The target is a helix-turn-helix domain-containing protein from Listeria, possibly just one domain of it. The binder, an antibody Fv, sits on a site made of short helical stretches and adjoining loops.

Target sequence: MTKRKIDIKLNELLYKKNMSLTKLSVLTGIEIARLSELANNKKKSIYLEHICKIAEVLEIEDIQDFFQLERDEQLNYKEKKKQNYDDK

Starting design: VH: QVQLQQPGAELVKPGASVKMSCKASGYTFTNYFLTWVKQRPGQGLEWIGDIVPIRGISNYNEKFKSKATLTVDTSSSTAYMQLRSLTSEDSAVYYCARDLIGVDDDGDDSGYWGQGTSVTVSS VL: DIVLTQSPVSLAVSLGQRATISCRASESINYDGDSRMYWYQQKPGQAPKLLIYRASNLASGIPARFSGSGSRTDFTLTIHPVEADDVATYYCQQERGLISTFGGGTKLEIK

Co-folded model of the target and the binder:
């Protein structure tokens, strides 16, 4: 059975929007520690209200901008598929 | 189209106060930090502070905390800066600028500045 | 406050040559894995105009002959080739957390 994994794309959104965690915290009223946990996938649960507030501030209309559902395959971590990190 | 409109000039007397406006249009006013910058004639740029309209929170350069007060009126999409106890050192051009927070690839990432308000303090 | 020191204070460059302007921060401005350094061009009587954001990203509508580089404390604006329209004063600005500062400016002139 191929496991499923949700990747949270908050750091990608911050980069695209020229936004910082600190400024997002001020704009949304969400504590910076909670935003950091969200950005780094450190928790297995999320508050939907936080997603809504972030979407309002960043003017996001599509939930796919926050989340990517992926297959958790051993090959992906070794491959580093592409250096998307260098794509900015 | 994003615009920040500022009055062109203010002539004021020493010891008085002045309140200048920065009227925003073309974007969601509440979602962006709005920054104020001072420039004396022939001098460089000084960061005064910014204000977060959605939260009503201001951040100040320590140098300006006793001189400037930043406010907003969200119903009119207008930011205000009040300068108090004016002296000749306050004669300068004052800019408002939209912070780059929220700039995206769909839009304009050039940074948006008002054209400045020239404050002259004279008797 | 993080002090930004620009060098040189003024610079004269021949048309077609390279201009290099330095901005040094008194402490690292690296924050959230990112160094938020901005470069502006200002001509007399005009508001500043954004050239570079996030140290190396070219702002919309800015010619590719402008480029930025650097991280942490040492940042550079490069103009190559220099054109007559580039006569202006250039400012760096840092943004670490919620407090910002500007450099003192560098005047660019044509030889």
């Amino acid at each position: 059975m191929t496991k499923r994994k949700i990747d949270i794309k908050l750091n990608e959104l911050l980069y695209k929007k020229n936004m910082s965690l600190t400024k997002l915290s001020v704009l949304t009223g969400i504590e910076i520690a909670r935003l950091s946990e969200l950005a780094n996938n450190k928790k297995k649960s999320i508050y939907l209200e936080h997603i809504c507030k972030i979407a309002e501030v960043l003017e996001i209309e599509d939930i796919q901008d926050f989340f990517q559902l992926e297959r958790d395959e051993q090959l992906n971590y070794k491959e580093k598929k592409k250096q998307n990190y260098d794509d900015k | 189209q994003v615009q920040l409109q500022q009055p062109g000039a203010e002539l004021v007397k020493p010891g008085a106060s002045v309140k200048m406006s920065c009227k925003a249009s073309g974007y969601t006013f509440t979602n962006y930090f709005l920054t104020w910058v001072k420039q004396r004639p022939g001098q460089g740029l000084e960061w005064i502070g910014d204000i977060v309209p959605i939260r009503g929170i201001s951040n100040y350069n320590e140098k300006f905390k006793s001189k400037a007060t930043l406010t907003v009126d969200t119903s009119s999409s207008t930011a205000y800066m009040q300068l108090r106890s004016l002296t000749s050192e306050d004669s300068a051009v004052y800019y408002c600028a939209r912070d780059l927070i929220g700039v995206d690839d769909d839009g304009d990432d050039s940074g948006y500045w008002g054209q400045g308000t020239s404050v002259t303090v004279s008797s | 406050d993080i002090v930004l020191t620009q060098s040189p204070v003024s610079l004269a460059v021949s048309l077609g040559q390279r201009a290099t302007i330095s901005c040094r921060a008194s402490e690292s401005i690296n924050y959230d894995g990112d160094s938020r350094m901005y470069w502006y061009q200002q001509k007399p009587g005009q508001a500043p105009k954004l050239l570079i954001y996030r140290a190396s990203n070219l702002a919309s509508g800015i010619p590719a002959r402008f480029s930025g580089s650097g991280s942490r404390t040492d940042f550079t604006l490069t103009i190559h080739p220099v054109e007559a329209d580039d006569v202006a004063t250039y400012y760096c600005q840092q943004e670490r957390g919620l407090i910002s500062t500007f450099g003192g400016g560098t005047k660019l002139e044509i030889k």

Numbering is sequential along each chain, rather than by an antibody scheme. Binder residues are marked heavy or light; all others belong to the target. Every structure and outcome here is a model's prediction, untested by experiment. Each mutant is made from, and compared with, the working design, meaning the best so far.

## Mutant 1

Q: Heavy Thr30 in CDR-H1 only grazes Leu27. What does heavy Thr30 to Phe do?

A: It is predicted to be neutral and is dropped. The ring finds no steady partner, probably because it lies at the interface's edge.

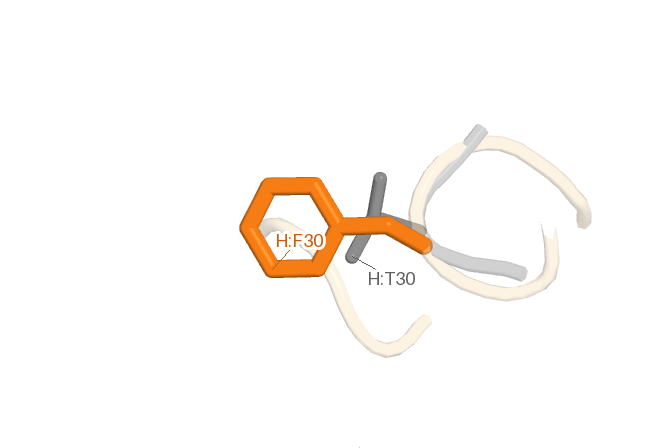
Heavy Thr30 to Phe, with no target residue near enough to draw; close-ups show old side chains gray, new ones orange and target residues blue. Each close-up shows one of several predicted models, with close polar atoms joined by dashes; some don't hold up in repeat predictions, and the text doesn't count them.

## Mutant 2

Q: Heavy Tyr32 (CDR-H1) brushes Glu59, and heavy Ile101 (CDR-H3) rests against Met19 and Lys23. How do heavy Tyr32 to Arg and heavy Ile101 to Thr fare together?

A: Predicted binding is improved, and this becomes the working design. Heavy Thr101 hydrogen-bonds to Lys23, while heavy Arg32 has no lasting contact. A hydroxyl may suit the lysine's surroundings, though neither substitution is tested alone.

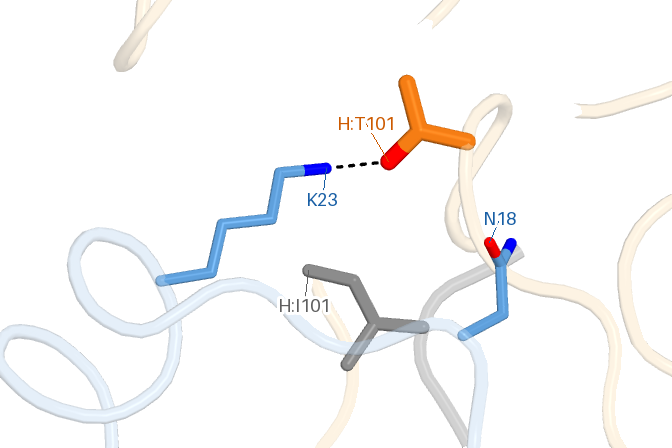
Heavy Ile101 to Thr, with Asn18 and Lys23.

## Mutant 3

Q: Heavy Phe33 (CDR-H1) lies against Lys23, Val26 and Leu27; heavy Val103 (CDR-H3) skims Lys17. What follows from heavy Phe33 to Tyr with heavy Val103 to Thr?

A: The pair is predicted to be strongly deleterious and is discarded. The model cannot place the binder reliably. Burying a hydroxyl against this greasy patch could be costly, but the threonine may contribute.

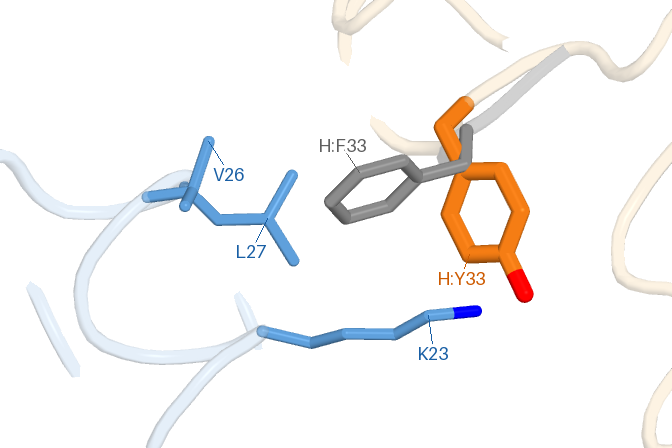
Heavy Phe33 to Tyr, overlaid beside Lys23, Val26 and Leu27.

## Mutant 4

Q: Heavy Phe33 covers that same patch, and light Leu98 (CDR-L3) contacts Thr22 and Val26. What about heavy Phe33 to Leu plus light Leu98 to His?

A: Predicted binding is greatly reduced, with no dependable pose, so both old residues stay. A smaller side chain and a more polar one may together weaken the hydrophobic cover over Val26.

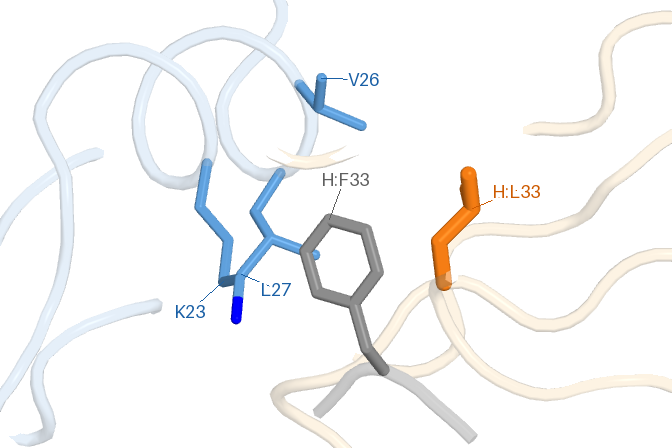
Heavy Phe33 to Leu, with Lys23, Val26 and Leu27.

## Mutant 5

Q: In CDR-L3, light Glu95 leans on Lys23 and forms a salt bridge with it, while light Leu98 meets Thr22 and Val26. What do light Glu95 to Asp and light Leu98 to Ile do?

A: They are predicted to be deleterious and are rejected. The pose becomes uncertain. Both preserve chemistry, so the shorter acid's reach or isoleucine's branching may be responsible.

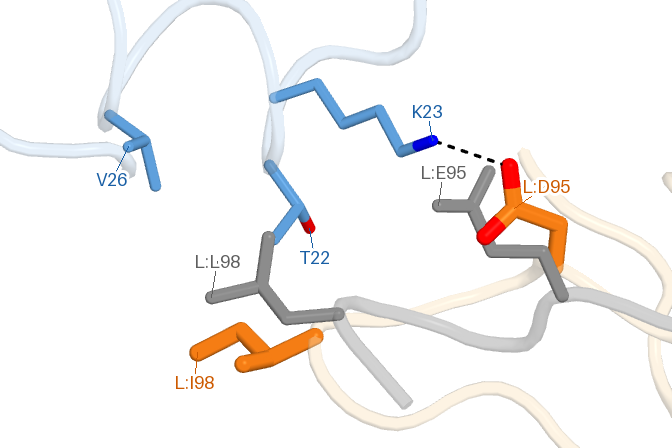
Light Glu95 to Asp and light Leu98 to Ile, with Thr22, Lys23 and Val26.

## Mutant 6

Q: Heavy Asp99 in CDR-H3 also forms a salt bridge with Lys23. What is the effect of heavy Asp99 to Gly?

A: Predicted binding is sharply reduced, and the aspartate stays. No trustworthy pose emerges. This lone substitution suggests the charge pair is an anchor, although glycine could also loosen the loop.

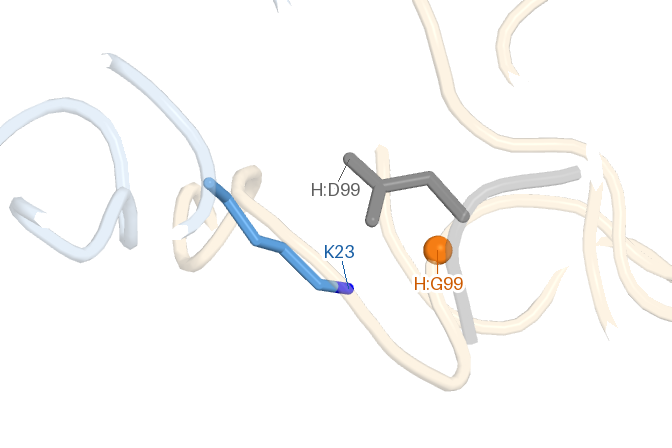
Heavy Asp99 to Gly, overlaid beside Lys23.

## Mutant 7

Q: Heavy Gly102 in CDR-H3 has only marginal contact with Asn18. How does heavy Gly102 to Phe perform?

A: It is predicted to be beneficial and joins the working design. The ring settles against Lys17 and Met19, plausibly covering nonpolar surface that glycine leaves bare. Heavy Arg32 now pairs with Glu59 and hydrogen-bonds to the Val57 backbone, while heavy Thr28 and heavy Asn31 lose their bonds to Glu59.

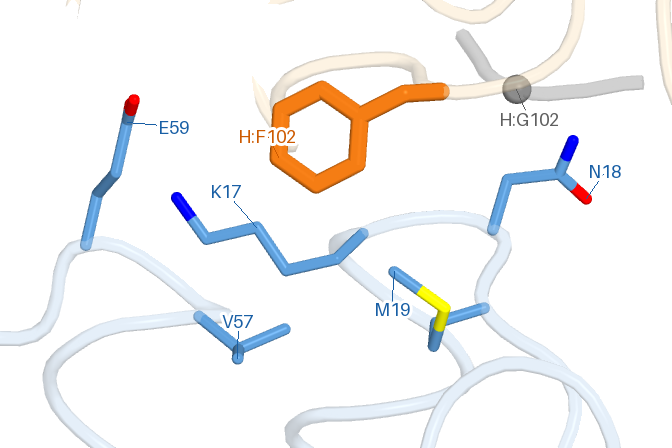
Heavy Gly102 to Phe, with Lys17, Asn18, Met19, Val57 and Glu59.

## Mutant 8

Q: In CDR-H3, heavy Leu100 has no steady partner, heavy Val103 contacts Asn18 and bonds backbone to backbone with Lys17, and heavy Asp104 forms a salt bridge with Lys17. What comes of heavy Leu100 to Phe, heavy Val103 to Ser and heavy Asp104 to Ser?

A: Predicted binding is improved, and all three are carried forward. The backbone of heavy Phe100 hydrogen-bonds to Asn18, heavy Thr101 gains packing against Lys17 and Met19, and both serines only graze the target. A better-seated loop may outweigh the lost salt bridge.

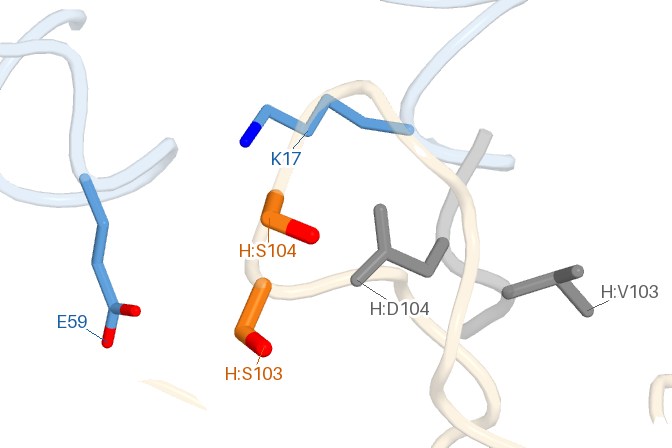
Heavy Val103 to Ser and heavy Asp104 to Ser, with Lys17 and Glu59.

## Mutant 9

Q: Heavy Ile57 in CDR-H2 makes no consistent contact. What does heavy Ile57 to Val do?

A: Predicted binding is unchanged, so the working design stands. Valine has no steady partner either, which likely explains the tie. New hydrogen bonds from heavy Arg55 to the Leu27 and Thr28 backbone bring no evident gain.

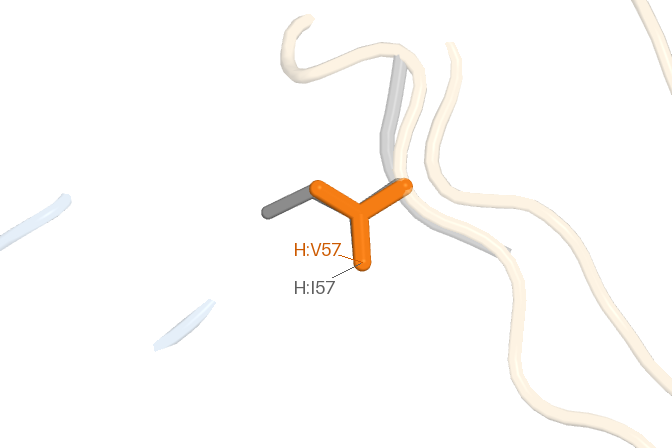
Heavy Ile57 to Val, with no target residue within drawing range.

## Mutant 10

Q: Heavy Asp99 pairs with Lys23, and light Leu98 sits against Thr22 and Val26. How do heavy Asp99 to Phe and light Leu98 to Tyr fare?

A: This mutant is predicted to be strongly deleterious and is set aside. Its placement is unreliable. As in mutant 6, losing the acid could suffice, so tyrosine's effect remains unknown.

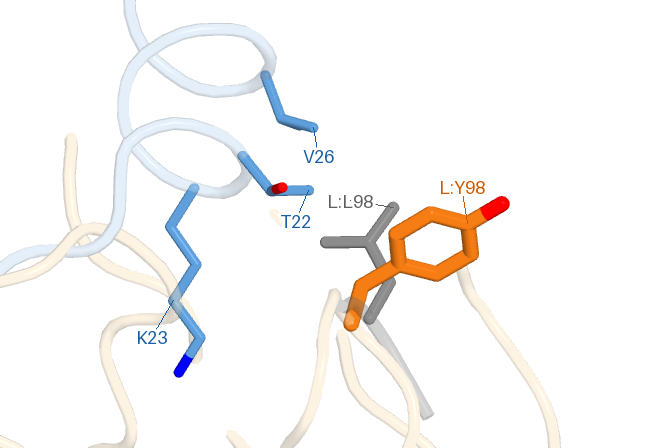
Light Leu98 to Tyr, overlaid beside Thr22, Lys23 and Val26.

## Mutant 11

Q: Heavy Thr101 contacts Lys17 and Met19; heavy Phe102 lies on Lys17 and Asn18 and shares a backbone hydrogen bond with Lys17. What happens with heavy Thr101 to Pro and heavy Phe102 to Ser?

A: Predicted binding is much reduced, and neither is kept. The proline's backbone bonds to Asn18, but the serine hardly reaches Lys17, and heavy Phe100 and light Tyr38 lose their bonds to Asn18. Removing the ring probably hurts, and proline may reshape the loop.

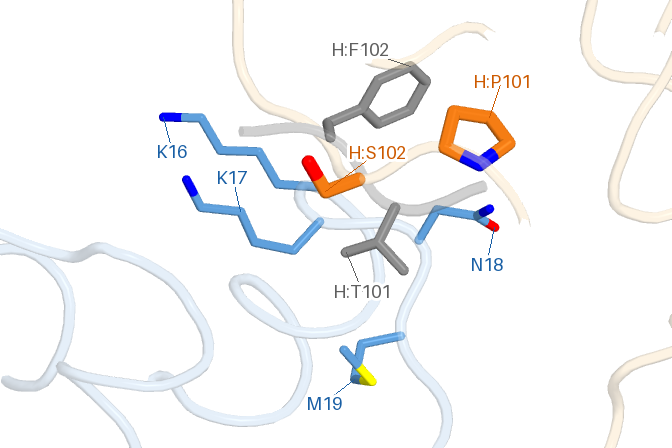
Heavy Thr101 to Pro and heavy Phe102 to Ser, with Lys16 through Met19.

## Mutant 12

Q: Heavy Val52 (CDR-H2) touches Val26. Light Arg36 (CDR-L1) hydrogen-bonds to Asn18's side chain and backbone and lies along Ser20. What about heavy Val52 to Ser with light Arg36 to Leu?

A: The combination is predicted to be highly deleterious and is dropped, with no credible pose. Leucine cannot replace arginine's hydrogen bonds, and serine offers Val26 less nonpolar surface; either could matter.

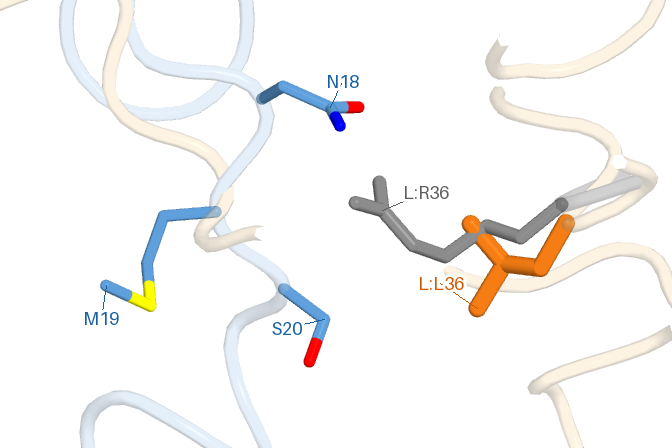
Light Arg36 to Leu, overlaid beside Asn18, Met19 and Ser20.

## Mutant 13

Q: Heavy Thr101 rests on Lys17 and Met19, while heavy Ser103 brushes Lys17 and Glu59. What do heavy Thr101 to Gly and heavy Ser103 to Gly do?

A: Predicted binding is reduced, so the working design is retained. Both glycines make only glancing contact, and heavy Phe102 and light Arg36 stop packing against Asn18. Lost threonine packing and a floppier loop are plausible causes.

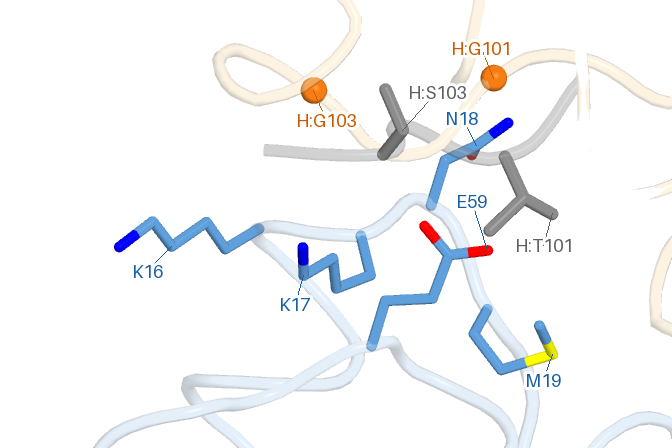
Heavy Thr101 to Gly and heavy Ser103 to Gly, with Lys16 through Met19 and Glu59.

## Mutant 14

Q: In CDR-H2, heavy Val52 contacts Val26, and heavy Arg55 skims Val26, Leu27 and Gly29. What results from heavy Val52 to Ala plus heavy Arg55 to Leu?

A: The pair is predicted to be neutral and is not adopted. Both new residues only graze the target, but heavy Ile57 now packs against Val26, perhaps compensating.

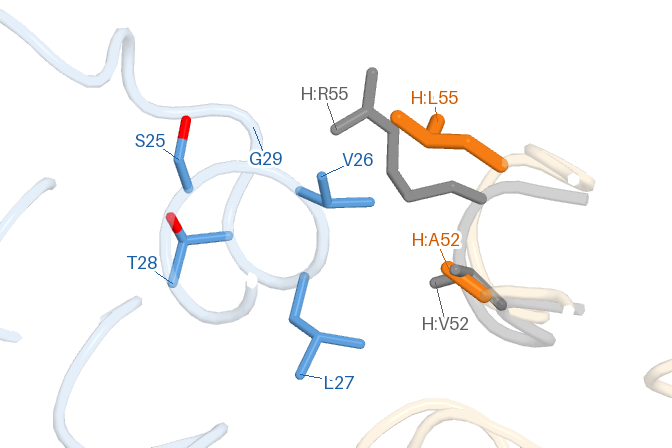
Heavy Val52 to Ala and heavy Arg55 to Leu, with Ser25 through Gly29.

## Mutant 15

Q: Heavy Val52 still sits against Val26. How does heavy Val52 to Ile fare?

A: It is predicted to be deleterious, and valine stays. Isoleucine touches the same residue, so the contacts offer no explanation. With alanine tolerated in mutant 14, room here may be limited.

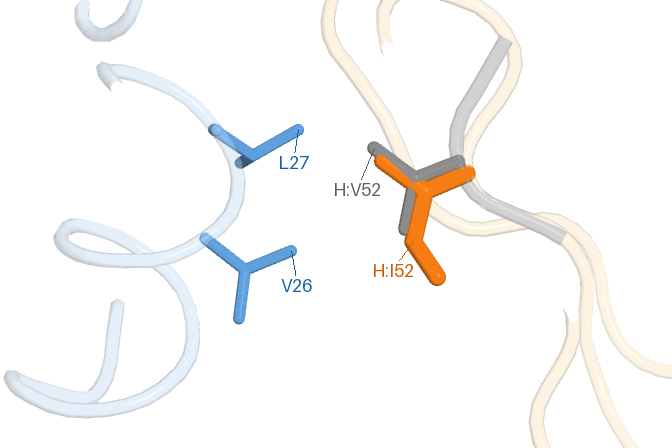
Heavy Val52 to Ile, with Val26 and Leu27.

## Mutant 16

Q: Heavy Asp105 (CDR-H3) lacks a steady partner, and light Tyr31 (CDR-L1) hydrogen-bonds to Thr22. What follows from heavy Asp105 to Ser with light Tyr31 to Asp?

A: Predicted binding is improved, and both enter the working design. Heavy Ser105 hydrogen-bonds to Glu59, while light Asp31 merely brushes Ser20 and Thr22. Removing a negative charge near Glu59 may help, though the substitutions cannot be separated.

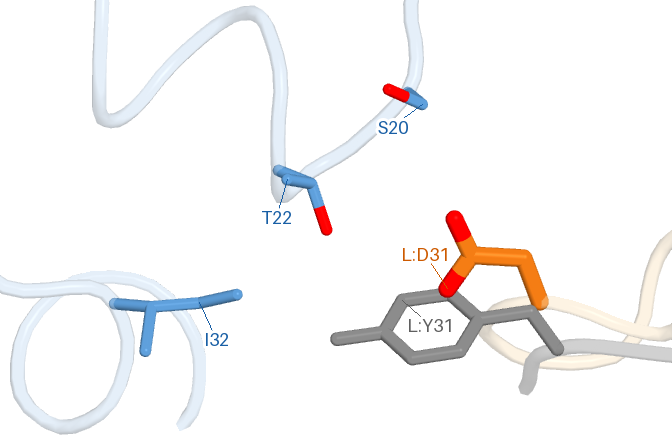
Light Tyr31 to Asp, with Ser20, Thr22 and Ile32.

## Mutant 17

Q: Heavy Thr28 (CDR-H1) hydrogen-bonds to Glu59, heavy Arg32 to the Val57 backbone, and heavy Phe100, through its own backbone, to Asn18. What do heavy Thr28 to Arg, heavy Arg32 to Leu and heavy Phe100 to Gln do?

A: Predicted binding is greatly reduced, and all three are discarded. Heavy Arg28 lies against Glu59 without bonding, and heavy Leu32 only skims Leu27. Heavy Gln100 keeps the backbone bond, so the lost CDR-H1 bonds are the likelier cause.

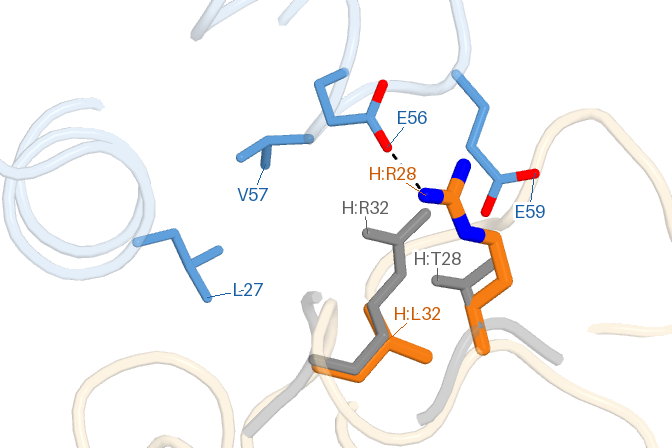
Heavy Thr28 to Arg and heavy Arg32 to Leu, with Leu27, Glu56, Val57 and Glu59.

## Mutant 18

Q: Heavy Phe100 bonds to Asn18 through its backbone, and light Asp34 (CDR-L1) grazes Tyr15. What is the effect of heavy Phe100 to Gly with light Asp34 to Asn?

A: The pair is predicted to be beneficial and is kept. Glycine preserves the backbone bond, suggesting the ring is dispensable. Light Asn34 packs against Tyr15, and light Asp32 bonds to the Leu21 backbone. These gains may outweigh the loss of bonds from heavy Ser103 and heavy Ser105 to Glu59, and heavy Arg32's approach to the like-charged Lys17.

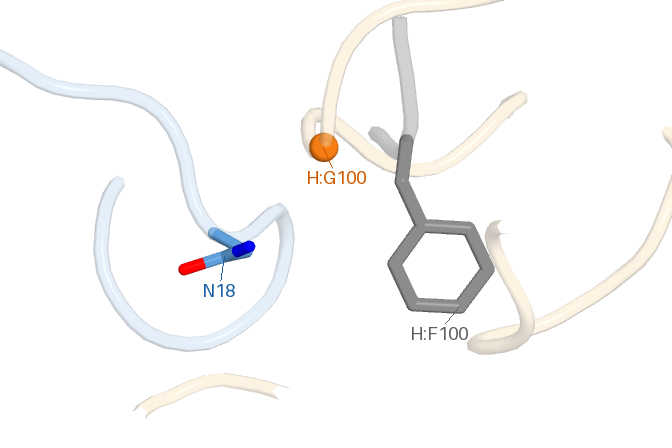
Heavy Phe100 to Gly, with Asn18.

## What the target wants

Mutant 18 is the best design overall, with a confidently modelled interface and predicted binding far better than at the start. It carries heavy Arg32, Gly100, Thr101, Phe102, Ser103, Ser104 and Ser105, plus light Asp31 and Asn34.

Final design: VH: QVQLQQPGAELVKPGASVKMSCKASGYTFTNRFLTWVKQRPGQGLEWIGDIVPIRGISNYNEKFKSKATLTVDTSSSTAYMQLRSLTSEDSAVYYCARDGTFSSSDGDDSGYWGQGTSVTVSS VL: DIVLTQSPVSLAVSLGQRATISCRASESINDDGNSRMYWYQQKPGQAPKLLIYRASNLASGIPARFSGSGSRTDFTLTIHPVEADDVATYYCQQERGLISTFGGGTKLEIK

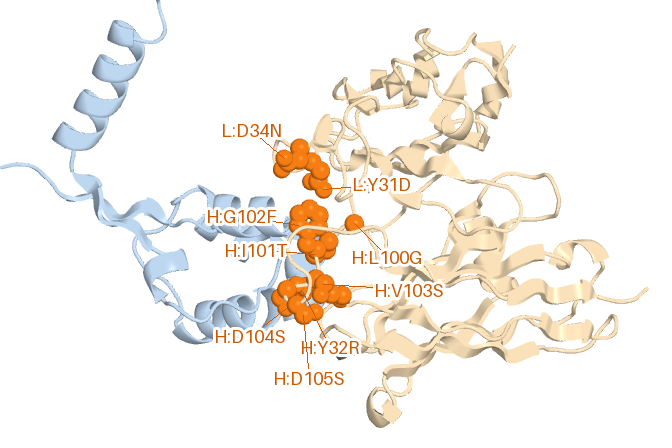
The final complex, with the target pale blue, the binder pale orange and side chains differing from the start as orange spheres.

The predictions favor acids around Lys23, at heavy Asp99 and light Glu95, and hydrophobic cover over Val26 from heavy Phe33, light Leu98 and a residue no larger than valine at heavy 52. Along Lys17 to Met19, they favor an aromatic ring at heavy 102 beside heavy Thr101, while heavy 100 seems to need only its backbone.

Polar partners complete the modelled interface: light Arg36, light Tyr38 and light Arg54 for Asn18, heavy Thr28 for Glu59, and heavy Arg32 for the Val57 backbone. Light Asn34 and light Arg54 meet Tyr15.

The predictions argue against removing heavy Asp99 or enlarging heavy Val52, both tested alone. Evidence against replacing heavy Phe33, light Arg36, light Glu95 or light Leu98, or putting proline or glycine at heavy 101, comes only from combined substitutions and is less certain.